A binder for the DUF4219 domain-containing protein from Neoptera has a chemical problem to solve. The site is largely helical and rich in leucine, isoleucine and phenylalanine, with polar and acidic groups nearby. Oily side chains gain by escaping water, while polar ones need partners to replace the water they lose.

The target sequence: MEDESYKVPLFDGTNFSNWKLRMEVLLDEYDLLKYVDGKEQITDTEENKKKDRKCKSMIIQRIADSHLEYVKNGKTAKEVWETLVSTFERKGIVGQLYLRRKLLAMKYNDSGSLEKHFLEFDKNIRHLKDCGAKLEDPDIICHLLLTLPKSFDLIVTALDTFIRIIKVTLNFIKGK

The starting design, a 67-residue minibinder: MKELIKAIIDGVGKLFRSKFENDEEVEEILEELREDIKKYPGKDPIGNVLTIIYYVLKYYLRFKKKQ

Modelled complex:
């Protein structure tokens, strides 16, 4: 049996529609599509459990490391598949609108963990990019600074100057 | 990477000394920053900038609480 896995490129957050189509064709070839398409009721037999694990494995093996976070908690092939579809199939302005509103509503609470705040910010930026948003580096920095309360105004003003100096230095090193 | 780390430490030091009068507390915080930032593994350019902002804010919050 030929190894067909490389015919489906790794999903890296882009071109989900094409990736989905290729993945569906591959799963159908192996008689595994029924475990994700919801058209049949799958009885709880050992044979079905084994095939579900194989279906899940085939899907996960075609996901780039950068996007495994979306599927790490999925217990069945259907759970993994539905997470991918619900996250990436709703692209365009509607998906971006929800995420942009979420990002603009983000506020750091002085009593909260700064580390958790940055992790959530990074996650929201990644999800927004995955929905097709084009975010330039200055926009990302501006969004982060907008999450900070007024008690940070002094350090934010100083950071703006400092960040500009650092960006120039980093661009010079990169351009060599 | 060493140049970036040095620039972060020097910048934070200048920023904190210009905004805060207690030099002894600033030096204590800079010592902790030096040890903490050595663990930074490096990232792409935007990731480095966000990490810089994180460390500046982290140590700004610690300095503010000591006052």
């Amino acid at each position: 049996m030929e190894d067909e896995s490389y015919k489906v490129p790794l999903f890296d957050g882009t071109n989900f529609s094409n990736w989905k189509l290729r993945m569906e064709v591959l799963l159908d070839e192996y008689d595994l599509l029924k475990y994700v398409d919801g058209k049949e009721q799958i009885t709880d037999t050992e044979e079905n459990k084994k095939k579900d694990r194989k279906c899940k494995s085939m899907i996960i093996q075609r996901i780039a490391d950068s996007h495994l976070e979306y599927v790490k908690n999925g217990k069945t092939a259907k759970e993994v598949w539905e997470t991918l579809v619900s996250t990436f199939e709703r692209k365009g302005i509607v998906g971006q609108l929800y995420l942009r509103r979420k990002l603009l509503a983000m506020k750091y609470n002085d009593s909260g963990s700064l580390e958790k705040h940055f992790l959530e910010f990074d996650k929201n930026i990644r999800h927004l990019k995955d929905c097709g948003a084009k975010l330039e580096d200055p926009d990302i920095i501006c969004h982060l600074l907008l999450t900070l309360p007024k008690s940070f105004d002094l350090i934010v003003t100083a950071l703006d100057t400092f960040i500009r100096i650092i960006k120039v230095t980093l661009n010079f090193i990169k351009g060599k | 990477m060493k140049e970036l780390i040095k620039a972060i430490i020097d910048g934070v030091g200048k920023l904190f000394r210009s905004k805060f009068e207690n030099d002894e507390e600033v030096e204590e915080i800079l010592e902790e920053l030096r040890e903490d930032i050595k663990k930074y593994p490096g990232k792409d350019p935007i990731g480095n900038v966000l990490t810089i902002i994180y460390y500046v804010l982290k140590y700004y919050l610690r300095f503010k609480k000591k006052q």

All structures and binding effects here come from computation, and none from the bench. Changes are always to the binder, and every residue numbered above 100 is the target's. At the start, the binder's third helix makes most of the contacts, helped by its first.

Trial 1 is L15I+L57K, and predicted affinity turns out far lower. The model cannot place this variant confidently. Binder Leu15 lay against Ile155 and Ala158, while Leu57 sat among the target's Phe118, Leu148, Phe152, Ile155 and Leu159. Burying a charge there is the likelier problem, though the changes are not separated.

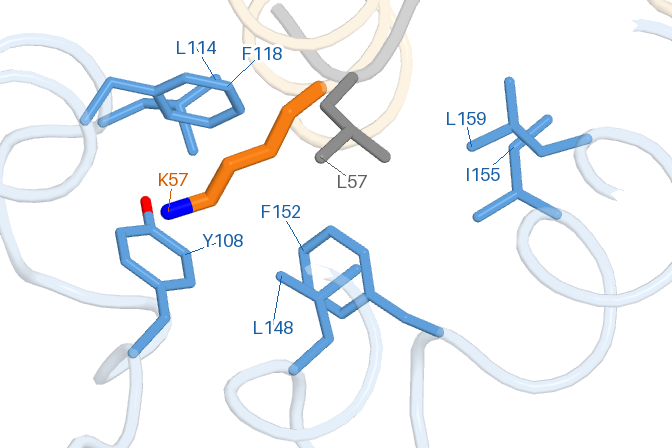
L57K laid onto the earlier pose near Phe118, Leu148 and Phe152, with the old side chain gray, the new one orange and target residues blue. Here and below, any dashes link polar atoms that lie close in one sampled model; a bond that most other predictions lack is treated as absent in the text.

In trial 2, adding V56Y+K64R should make binding weaker, and the docking becomes uncertain. Binder Val56 rested on Ile155 and Leu159, whereas Lys64 only grazed Ser151. A tyrosine ring may be too bulky for the valine's space.

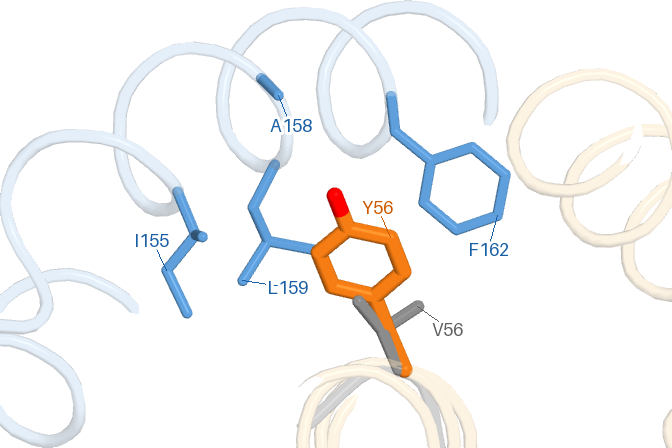
V56Y beside target Ile155, Ala158, Leu159 and Phe162.

The A7S+Y54I variant of trial 3 is predicted to lose much of its affinity, with no reliable placement. Binder Ala7 hardly reached Phe162, but Tyr54 spread across Leu114, Glu115 and Phe118. A shorter, branched isoleucine probably cannot cover that surface.

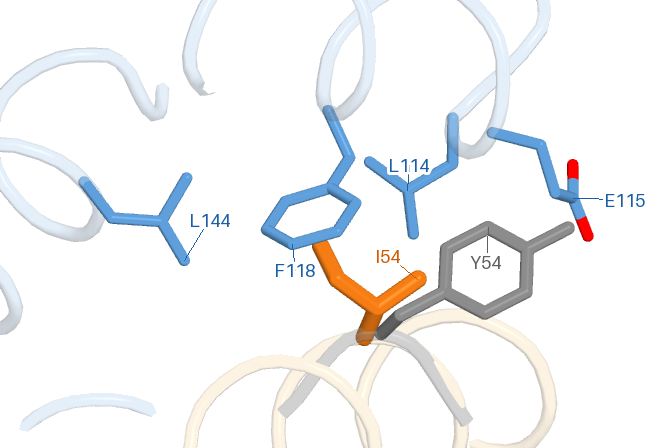
Y54I beside target Leu114, Glu115 and Phe118.

In trial 4, the modelled affinity conferred by L4V+Y60R trails far behind that of the starting design. Again no trustworthy pose emerges. Binder Leu4 touched Ile166, and Tyr60 lay on Phe152 and Ile155, an oily patch that plausibly suits a ring better than a charge.

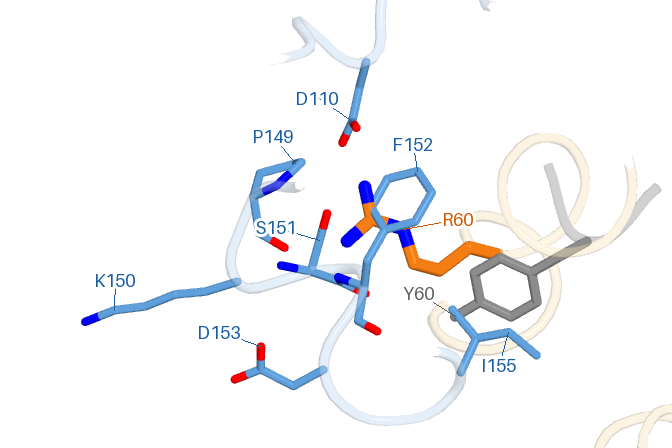
Y60R laid onto the earlier pose near target Ser151, Phe152 and Ile155.

Trial 5 brings I46L+L61K, and per the model, binding moves upward. Leu46 keeps the old contacts with Asp137 and Ile141 and adds Ile140. Where Leu61 leaned on Tyr108, Leu114 and Phe152, Lys61 hydrogen-bonds to Tyr108 and the backbone of Asp110 and Gly112. This target loop seems to offer the polar partners a lysine needs. Both changes carry forward.

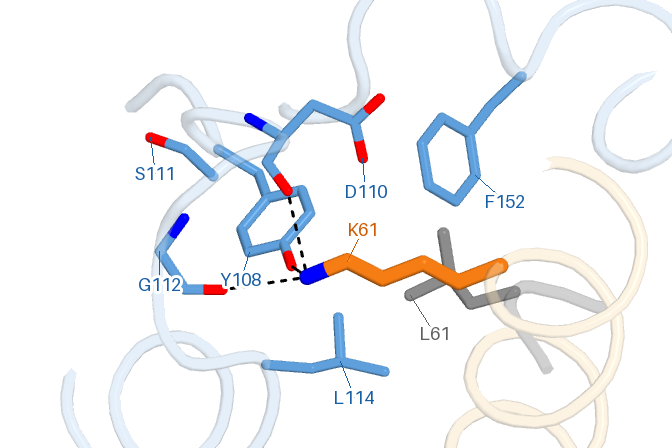
L61K beside target Tyr108, Asp110 and Gly112.

Computed affinity following L4A+L15A+K19E, in trial 6, turns out about unchanged. Ala4 lets go of Ile166, Ala15 only brushes Leu154, Ile155 and Ala158, and Glu19 meets Leu154 as lysine did. Binder Val12 and Phe16 now reach Ile155, perhaps compensating, while Lys64 loses a salt bridge to Asp110. The trial 5 design stays.

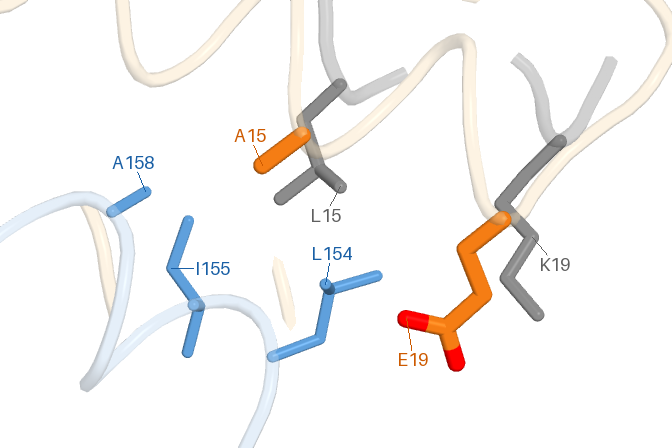
L15A and K19E beside target Leu154, Ile155 and Ala158.

Adding I8A+L15A+K64R in trial 7 should make binding tighter. Ile8 had no lasting contact, yet the smaller Ala8 settles on Phe162, as does binder Ala7, so trimming may let the first helix sit closer. Ala15 gives up most of leucine's packing on Leu154 and Ile155. Arg64 retains lysine's salt bridge to Asp110 and hydrogen bond to Ser151, adding another to that serine's backbone. This becomes the best design so far.

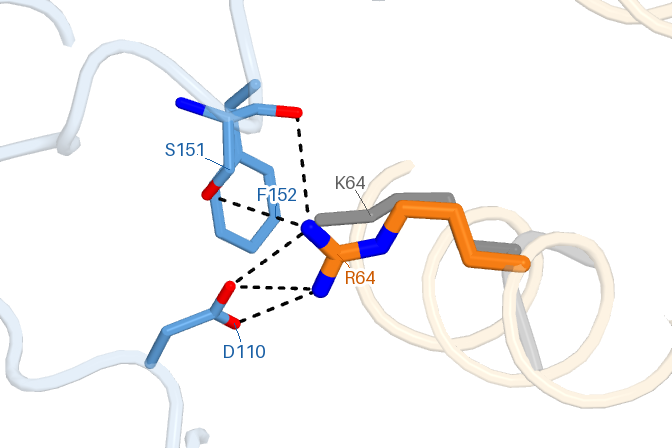
K64R beside target Asp110, Ser151 and Phe152.

The A8I+R64K variant of trial 8 loses affinity in the model, so the preceding gain apparently needs more than L15A. Lys64 makes the same polar contacts as arginine here, but Ile8 scarcely meets Phe162, and binder Leu4 and Ile52 leave that ring. This points tentatively to position 8.

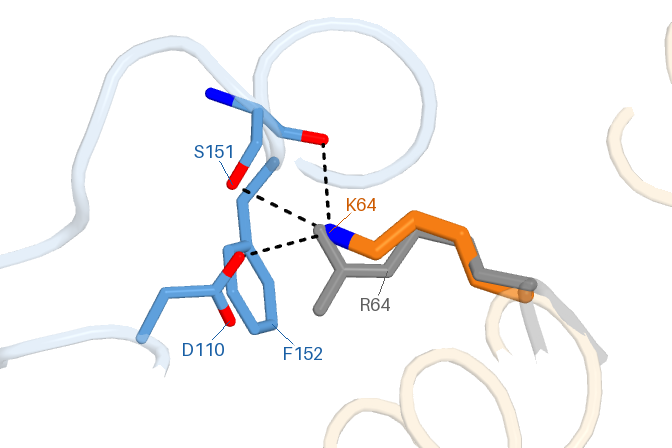
R64K beside target Asp110, Ser151 and Phe152.

In trial 9, the affinity expected from F20Y+E31K+V56S falls well short of the best design so far. Binder positions 20 and 31 have no stable target contact before or after. Ser56 keeps Leu159 but loses Ile155, and binder Leu4 comes away from Phe162, Ile165 and Ile166. The contacts do not single out a cause.

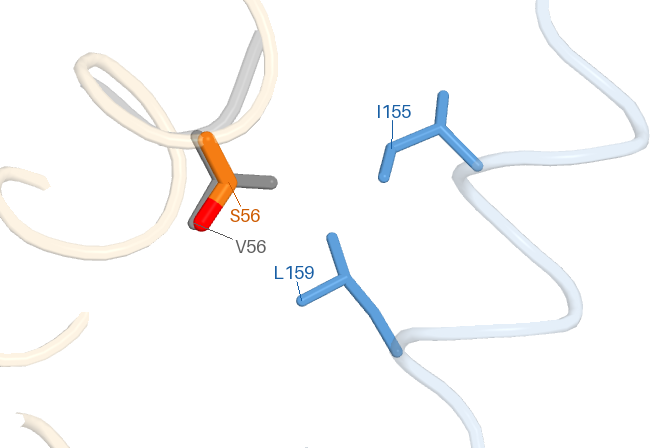
V56S beside target Ile155 and Leu159.

Per the model, binding after L4I+A8G+Y60F, in trial 10, moves downward. Ile4 loses Phe162 and Gly8 only skims it, while Phe60 holds Phe152 and Ile155 but drops Leu154. Each change thins the packing, and glycine may also loosen the helix.

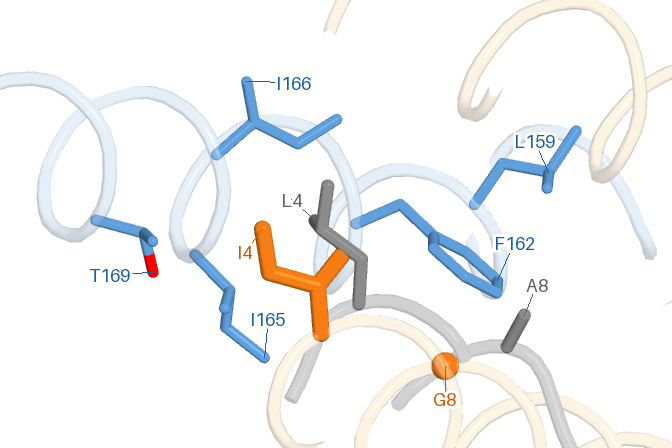
L4I and A8G near target Phe162, Ile165, Ile166 and Thr169.

Trial 11 is L4I+L46E+K61M, and predicted affinity turns out much lower. Ile4 sheds Ile165 and Thr169. Glu46 abandons Ile140 and Ile141 and sits close to Asp137, where like charges should repel. Met61 trades the loop hydrogen bonds for packing on Tyr108, Leu114 and Phe152, much like the original leucine. Any of these could contribute.

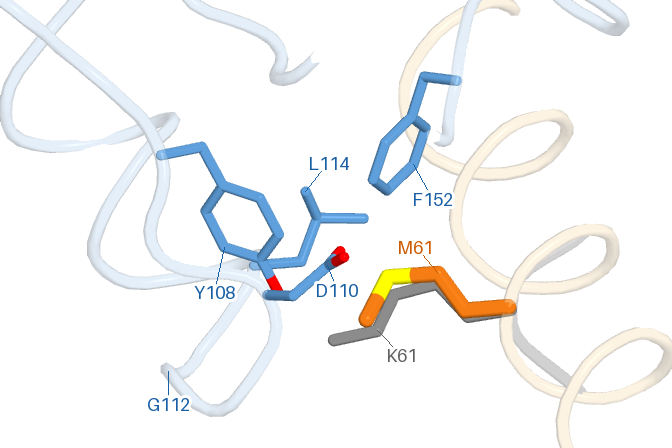
K61M beside target Tyr108, Asp110, Gly112, Leu114 and Phe152.

Adding A8S+Y60L in trial 12 should make binding far weaker. Ser8 still meets Phe162, but Leu60 retains only Ile155, giving up Phe152 and Leu154. Binder Leu4 and Ala7 lose contacts too. As in trial 4, the result suggests that a broad ring matters at position 60.

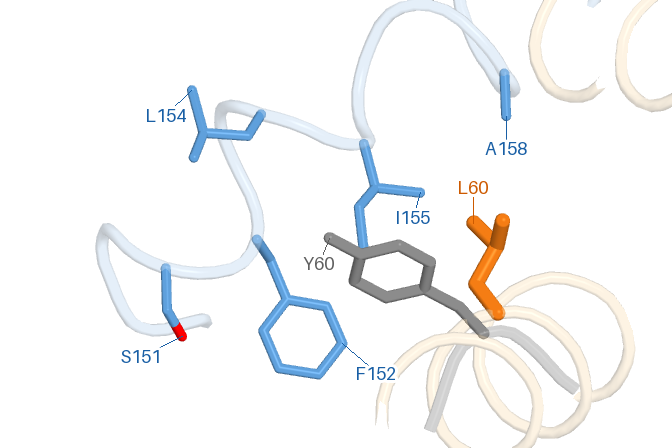
Y60L beside target Phe152, Leu154 and Ile155.

The L50P+K61R variant of trial 13 suffers a large predicted loss of affinity, and the binder shifts on the target. Position 50 makes only glancing contact with Phe118 and Leu144 either way, but proline probably distorts the third helix. Arg61 keeps the backbone bonds to Asp110 and Gly112 while losing Tyr108 and Phe152.

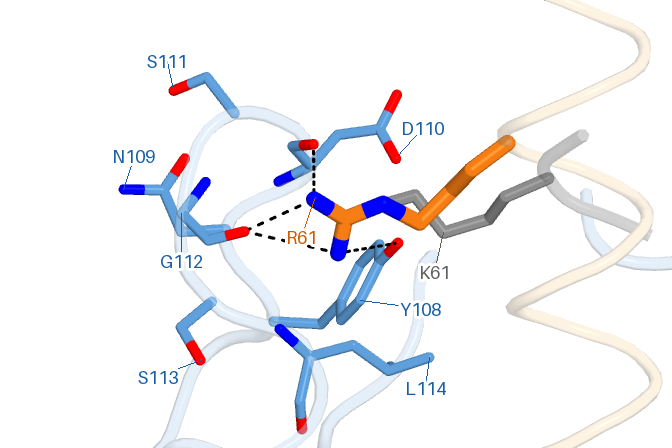
K61R beside target Tyr108, Asp110 and Gly112.

In trial 14, the computed affinity conferred by L4S+V56S exceeds that of the best design so far, and both changes are kept. Ser4 exchanges Phe162, Ile165, Ile166 and Thr169 for Ile173, and binder Ala7 and Ala8 leave Phe162. Ser56 again touches only Leu159, while binder Phe16, Phe20 and Leu57 take up Ile155. The first helix appears to reseat. Since V56S also featured in trial 9, its value may depend on the accompanying changes.

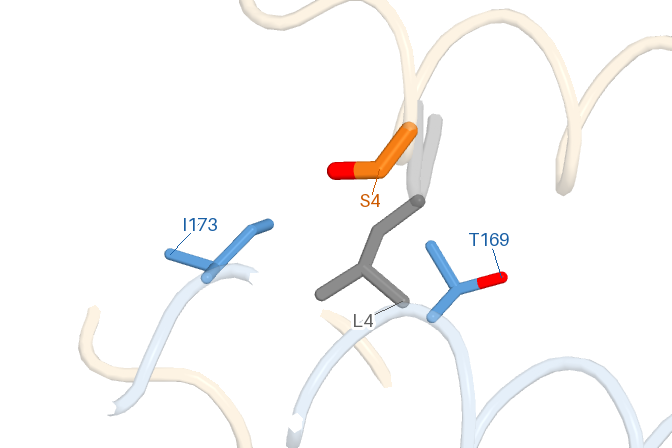
L4S near target Thr169 and Ile173, with the old binder laid onto the new pose.

Per the model, binding after F20Y+V49A, in trial 15, moves sharply downward, and the pose changes. Binder Phe20 had come to rest on Leu154 and Ile155, but Tyr20 finds no steady partner. Ala49 keeps Ile166 and loses Ile141 and Leu170, probably leaving a gap. F20Y was also in trial 9, so its added hydroxyl is a suspect, though never tested alone.

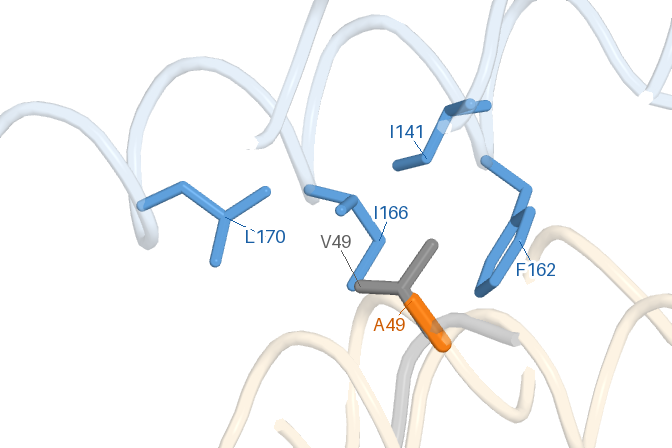
V49A beside target Ile141, Ile166 and Leu170.

The best design overall is that of trial 14, carrying L4S+I8A+L15A+I46L+V56S+L61K+K64R. It has a confidently modelled interface and is predicted to bind far better than the start.

Its sequence: MKESIKAAIDGVGKAFRSKFENDEEVEEILEELREDIKKYPGKDPLGNVLTIIYYSLKYYKRFRKKQ

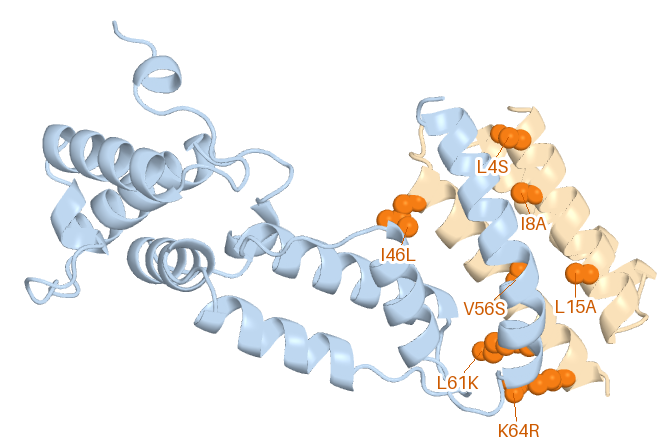
The final complex, with the target pale blue, the binder pale orange and side chains that differ from the start as orange spheres.

The predictions favor a hydrophobic core on the binder's third helix: Leu46 against the target's Ile140 and Ile141, Val49 against Ile141, Ile166 and Leu170, and Leu57 among Phe118, Leu148 and Phe152. Broad rings flank it, with binder Tyr54 over Leu114 and Phe118 and Tyr60 over Phe152, Leu154 and Ile155. From the first helix, Phe16 and Phe20 also cover Ile155.

At the edge, the model prefers positively charged hydrogen-bond donors, with binder Lys61 facing the target's Tyr108 to Gly112 loop and Arg64 facing Asp110 and Ser151. Small side chains work together at binder positions 4, 8, 15 and 56.

Because changes came in groups, the warnings are inferences. The predictions disfavor a charge at binder position 57 or 60, an acid facing the target's Asp137, and proline within the third helix. They also argue against tyrosine at binder position 20 or 56, shrinking Val49, and giving up either Tyr54 or Tyr60.